Changing a minibinder against a Pseudomonas DUF1987 domain-containing protein

The starting design is a 93-residue minibinder that lays several strands and a loop against a largely helical patch of its target, a DUF1987 domain-containing protein from Pseudomonas.

Target sequence: MDNFYIDATATSPEVDFRFDQHLLSIKGESYPENAAAFYAPIVQQLRGFLESCKEVRITTNIALAYFNSSSTKMLFSIFDALDRSAQAGNHIEVNWYHDEEDETIFEFGEELKADFTSIIFNDHPITT

Starting design: GLKVLVSDDKKMFVKAERLRAGADVSGEVTILGRTFEIRAEAEEIGRYAFLELDKDDYDRLEEDEYDIVVRLEYESDGRRYTAEAPSKMRVRR

Predicted complex (target, then binder):
Amino acid sequence: MDNFYIDATATSPEVDFRFDQHLLSIKGESYPENAAAFYAPIVQQLRGFLESCKEVRITTNIALAYFNSSSTKMLFSIFDALDRSAQAGNHIEVNWYHDEEDETIFEFGEELKADFTSIIFNDHPITT
Amino acid sequence: GLKVLVSDDKKMFVKAERLRAGADVSGEVTILGRTFEIRAEAEEIGRYAFLELDKDDYDRLEEDEYDIVVRLEYESDGRRYTAEAPSKMRVRR
């Protein structure tokens, strides 16, 4: 399966899925005008890759300095796919990066951790 | 219970106990003691819903940050649930 890349824009994050390295990344800010249209191919690529994985280690790095409610619902779709893959026997690690002073992003990460219990969720407060 | 996970402009993403994927839901928001019916959609991933205040109602609010109360009604396993949560809404132009 070919690697999948989307360049960042002012309103949408960089997406860098290095499937050959089992290394997934979503970085930047996310408030696309149509979140469903932006995230649909991303979710499709992710699901296709995860379906091909058997007892594989996958690292996902998520560093979103801002995201709106529409992006939030799409992030849950991404985490659901990762969690289902973990339930199927893959080793799924998610690194969640946020400004150490941003309690909103931290608390959202805690909700993800509580709801998607089969993944290994690592919180990474950073100074920006 | 009900938690408001993200609130931006007129849109909210919420988590509600026992809410089932794709359930019929109805929502309200109370702002300055006045209650507005809002669009509410249960997500295909259970326990979550997307809520949106009507554009016309939102546009009538002055720019400010408001303390709000979000209320959700839904049916699960033949029972009717009502849940509320406080949140904030920032109105910007």

The binder's V6 and D8 sit by target S69, while its F13, I45 and Y48 gather around target F76. Its K3, K15 and R47 pair with the target's acidic E111 and D115, and its E43 with target K73. All structures and outcomes here are computed, and none has been tested experimentally.

Each trial changes binder residues in the working design, the best so far, and is compared with it.

Problem: What comes of changing R to A at position 60, a helix residue with no lasting target contact?

Solution: Predicted affinity is essentially unchanged, and the working design stays. The variant cannot be placed reliably on the target, but this arginine seems to contribute little.

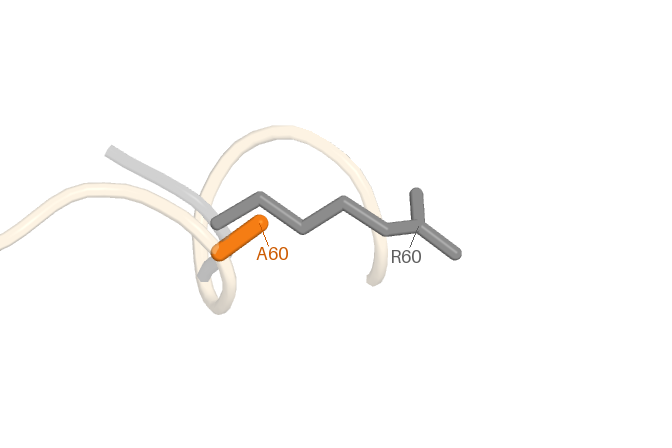
R to A at position 60, with no target residue close enough to draw; close-ups show old side chains in gray, new ones in orange and target residues in blue. Throughout, dashed lines are the polar contacts of just the one model drawn; some don't hold up in repeat predictions, and the text doesn't count them.

Problem: Loop residues E43 and R47 form salt bridges with target K73 and D115, respectively. What follows from E to D at position 43 and R to Y at position 47?

Solution: The pair lowers predicted affinity and is dropped. The binding geometry is uncertain. Aspartate has less reach and tyrosine lacks a positive charge, so either salt bridge could suffer.

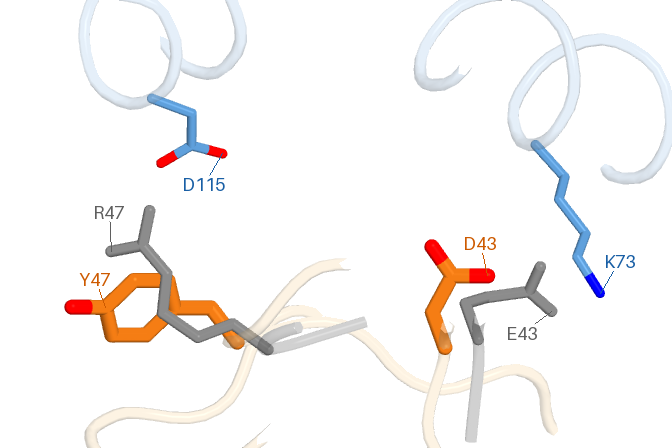
E to D at position 43 and R to Y at position 47, with target K73 and D115.

Problem: V6 rests against target S69 and T72, K11 makes a backbone hydrogen bond with target S69, and Y48 touches target F76 and hydrogen-bonds to target D115. What about V to I at position 6, K to R at position 11 and Y to F at position 48?

Solution: Predicted affinity holds about level, so none is kept. No dependable placement emerges, though these conservative changes preserve much of each side chain's character.

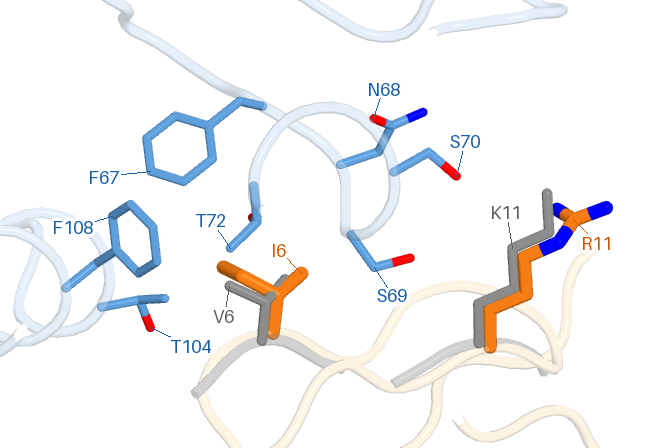
V to I at position 6 and K to R at position 11, near target N68, S69, S70 and T72.

Problem: V6, on the first strand, leans on target S69 and T72, while S26 and V38's predecessor I38 have no regular target partners. What happens with V to Q at position 6, S to T at position 26 and I to V at position 38?

Solution: Predicted affinity is higher, and this becomes the working design. Q6 hydrogen-bonds to target T72 and the backbone of target F67, and lies against target N68 and S69. Binder F50 gains contact with target K73, while K11 loses its backbone bond. An amide plausibly suits this polar spot better than valine, although the other changes may contribute.

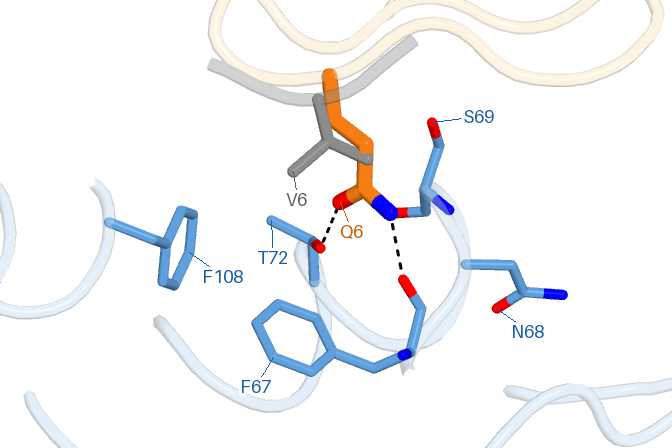
V to Q at position 6, with target F67, N68, S69, T72 and F108.

Problem: D8 touches target N68 and hydrogen-bonds to target S69, I45 lies against target F76 and D80, and R47 pairs with target D115. How does the design respond to D to A at position 8, I to E at position 45 and R to L at position 47?

Solution: Predicted affinity is much lower, and the changes are discarded. With no trustworthy complex to inspect, the likely causes are alanine's inability to make side-chain hydrogen bonds and a new negative charge near target D80.

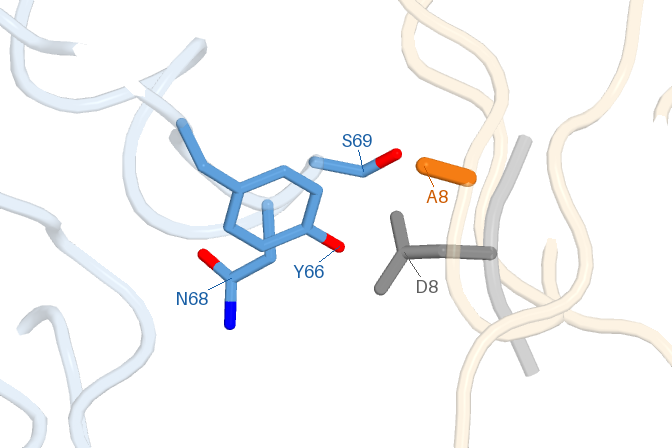
D to A at position 8, beside target Y66, N68 and S69.

Problem: On neighbouring strands, L5 touches target E111 and K15 forms salt bridges with target E111 and D115. What do L to R at position 5 and K to L at position 15 do?

Solution: They bring a large fall in predicted affinity and are not kept. The variant's position is unresolved. Leucine cannot balance the acidic patch, and arginine may be poorly placed to take over.

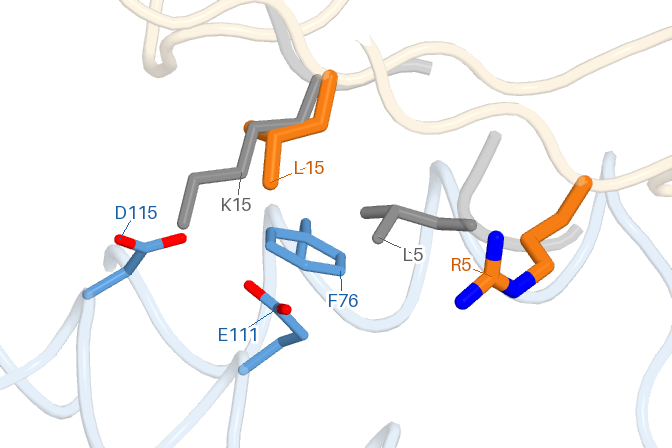
L to R at position 5 and K to L at position 15, laid onto the earlier design's pose, with target F76, E111 and D115.

Problem: D8 hydrogen-bonds to the side chain and backbone of target S69. What is the effect of D to E at position 8 alone?

Solution: Predicted affinity is lower, so aspartate stays. No reliable structure shows why, but the charge is the same, which suggests that side-chain length matters here.

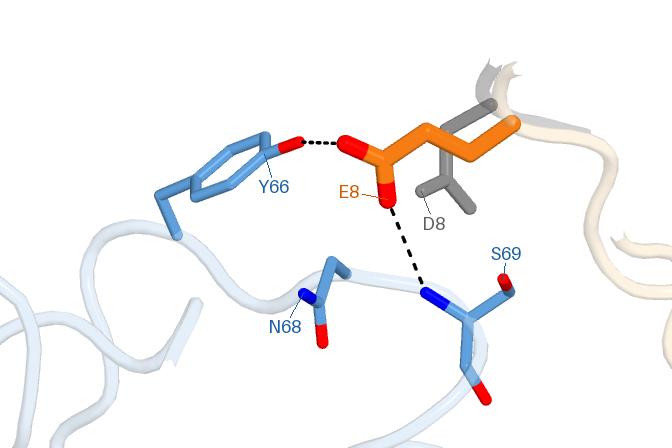
D to E at position 8, with target Y66, N68 and S69.

Problem: D8 bonds to target S69, F13 lies across target T72, K73 and F76, and F50 meets target S69 and K73. What results from D to N at position 8, F to D at position 13 and F to H at position 50?

Solution: The combination has lower predicted affinity and is set aside. Its placement is doubtful. Removing the charge at position 8 or putting polar groups where phenyl rings sat could each be responsible.

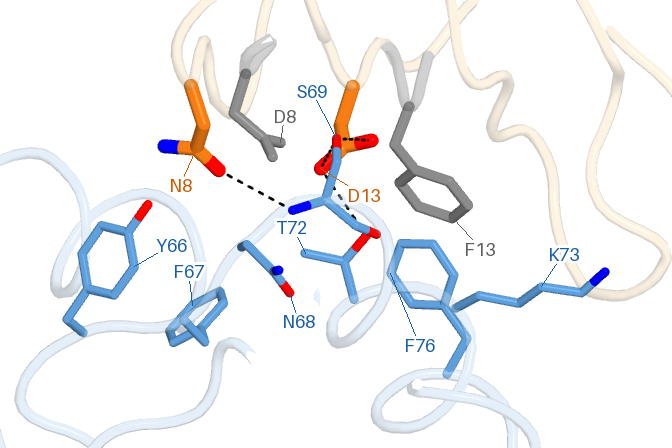
D to N at position 8 and F to D at position 13, near target N68, S69, T72, K73 and F76.

Problem: R47 pairs with target D115, and F50, on the fifth strand, rests on target S69 and K73. How do R to W at position 47 and F to L at position 50 fare?

Solution: Predicted affinity hardly moves, and the working design stands. W47 finds no consistent partner, and L50 only grazes target S69, S70 and K73. Neither the R47 salt bridge nor the ring at position 50 appears essential.

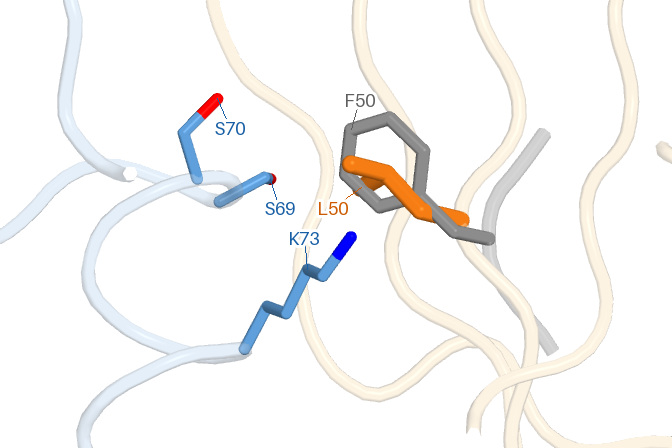
F to L at position 50, with target S69, S70 and K73.

Problem: D8 and F50 both meet target S69, with D8 also touching target N68 and F50 target K73. What about D to A at position 8 and F to Y at position 50?

Solution: Predicted affinity drops sharply, and neither change is adopted. The complex is again uncertain. Both variants with A8 fare badly, pointing to the lost aspartate, though tyrosine's hydroxyl could also cost something.

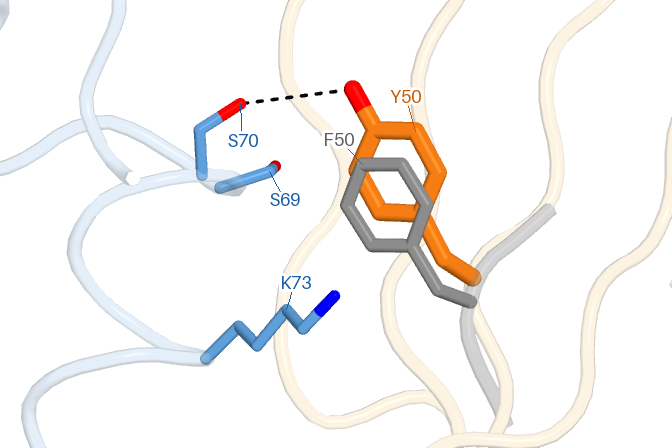
F to Y at position 50, with target S69, S70 and K73.

Problem: Neither loop residue K10 nor helix residue R60 stays in touch with the target. What happens with K to G at position 10 and R to A at position 60?

Solution: Predicted affinity is much higher, and both enter the working design. Neither new residue engages the target, but binder Q6 and S7 gain backbone hydrogen bonds with target S69, and F50 reaches target S70. Y48 loses some contact with target D115. Glycine may ease the turn between the first two strands. A60 alone made little difference earlier, but G10 is not tested separately.

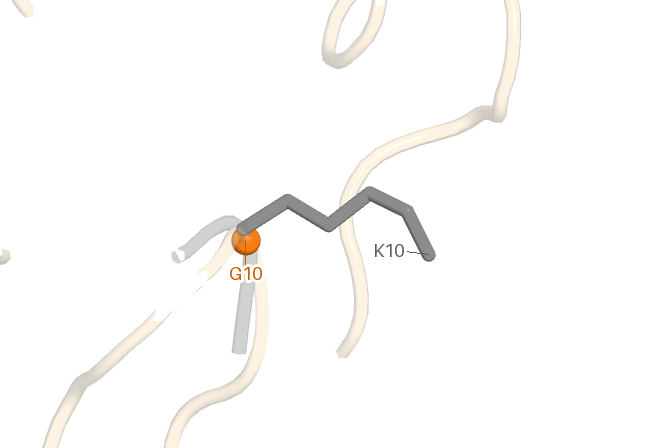
K to G at position 10, with no target residue near enough to draw.

Problem: D8 hydrogen-bonds to target S69, and E43 forms a salt bridge with target K73. What comes of D to S at position 8 and E to W at position 43?

Solution: A steep decline in predicted affinity rules the pair out. S8 keeps backbone-mediated bonds with target S69, and W43 lies against target K73 without a salt bridge. Binder Q6 loses its hydrogen bond to target T72, while K11 regains a backbone bond with target S69. Losing either carboxylate could explain the decline.

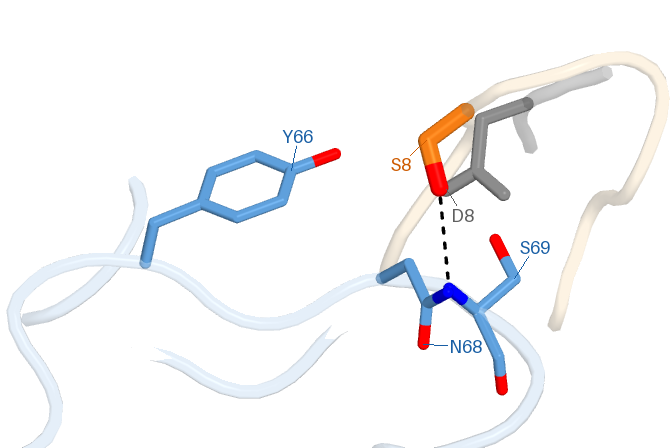
D to S at position 8, with target Y66, N68 and S69.

Problem: Q6 hydrogen-bonds with target F67, S69 and T72, K11 now bonds to target S70, and loop residue A21 has no regular partner. What follows from Q to N at position 6, K to H at position 11 and A to D at position 21?

Solution: Predicted affinity is about the same, so nothing carries forward. N6 keeps glutamine's bonding partners and adds the backbone of target N68. H11 makes a backbone bond with target S69 instead of bonding to target S70, and D21 stays clear. The shorter amide seems able to do similar work.

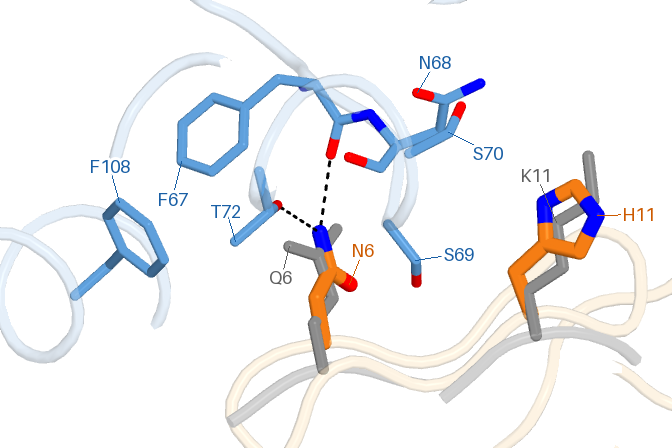
Q to N at position 6 and K to H at position 11, near target F67, N68, S69, S70 and T72.

Problem: M12, on the second strand, makes no sustained target contact. What does M to S at position 12 do?

Solution: It raises predicted affinity and joins the working design. S12 does not engage the target either. Binder Q6 and S7 lose their backbone bonds with target S69, and K3 loses some contact with target E111, so the contacts do not explain the gain.

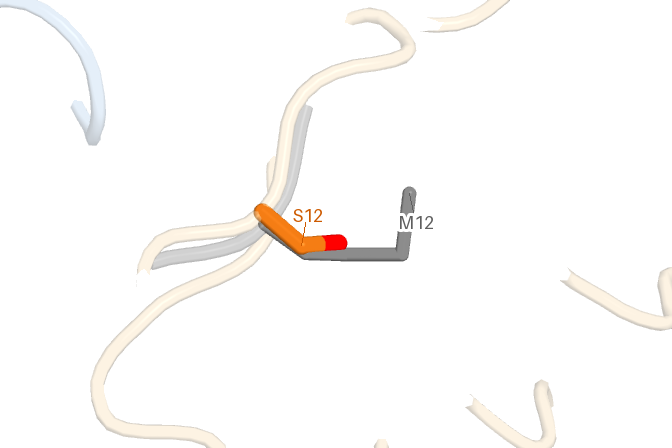
M to S at position 12, with no target residue within drawing range.

Problem: E43 lies against target K73 and pairs with its charge. What happens with E to W at position 43 alone?

Solution: Predicted affinity is lower, and glutamate is retained. W43 touches target K73 and M74, and binder E44 gains a hydrogen bond to target S77. These additions apparently fail to make up for the salt bridge.

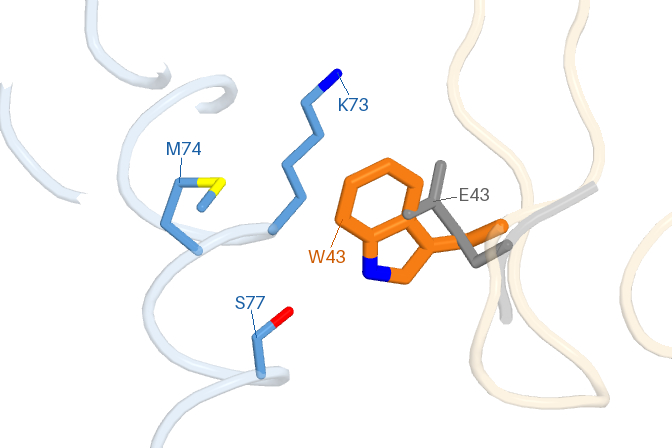
E to W at position 43, with target K73, M74 and S77.

Problem: D8 bonds to target S69, and K15 pairs with target D115. How about D to E at position 8 with K to H at position 15?

Solution: Predicted affinity is far lower, leaving the working design in place. E8 keeps aspartate's contacts, but H15 only brushes target D115. Glutamate was costly alone, and the shorter, mostly neutral histidine probably adds to the loss.

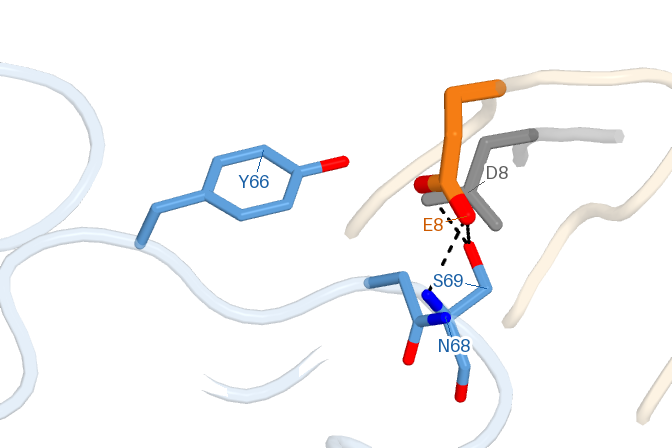
D to E at position 8, next to target Y66, N68 and S69.

Problem: Q6 hydrogen-bonds to target F67 and T72, while strand residue R34 and loop residue E44 have no lasting target contacts. What results from Q to N at position 6, R to E at position 34 and E to D at position 44?

Solution: Predicted affinity is higher, and all three are kept. N6 preserves those bonds, and binder N6, S7 and D8 gain backbone bonds with target S69. K3 regains its close contact with target E111, while E34 and D44 remain uninvolved. The shorter amide may seat the strand more snugly, but it gave no gain in earlier company, so the credit is unsettled.

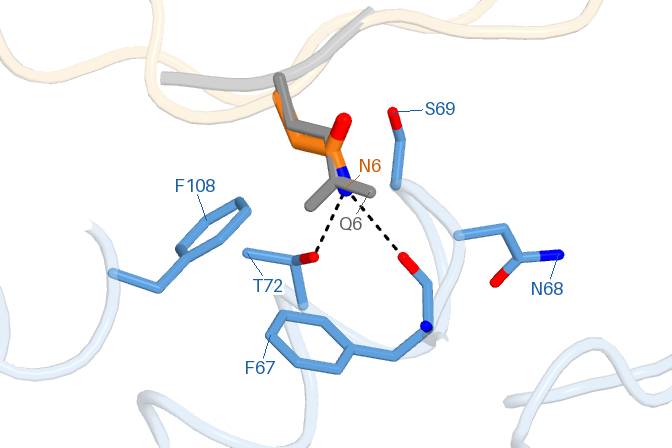
Q to N at position 6, with target F67, N68, S69, T72 and F108.

The best design overall carries N6, G10, S12, T26, E34, V38, D44 and A60. Its predicted affinity is far higher than the starting design's, and its interface is modelled with confidence.

Final design: GLKVLNSDDGKSFVKAERLRAGADVTGEVTILGETFEVRAEAEDIGRYAFLELDKDDYDALEEDEYDIVVRLEYESDGRRYTAEAPSKMRVRR

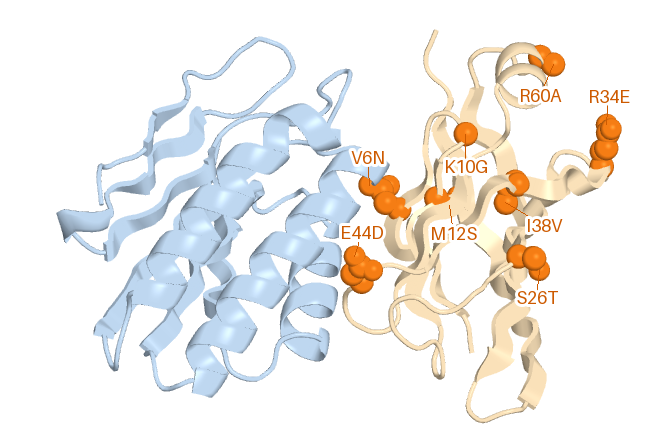
The whole final complex, with the target pale blue, the binder pale orange and side chains that differ from the start as orange spheres.

Against this target, the predictions favor a polar first strand beside target residues 66 to 72, with an amide at binder position 6 and aspartate at position 8. Every variant replacing D8 has lower predicted affinity, although only glutamate is tested alone. Glycine at position 10 and serine at position 12 accompany gains without engaging the target.

The predictions also favor E43 opposite target K73 and lysine at position 15 facing target E111 and D115. The binder's L5, F13, I45 and Y48 provide a largely nonpolar surface around target F76, while positions 47 and 50 appear more tolerant. The changes to avoid are replacing D8, trading E43 for a bulky neutral ring and, on evidence from combined changes only, removing the charge at position 15 or adding acids at positions 13 and 45.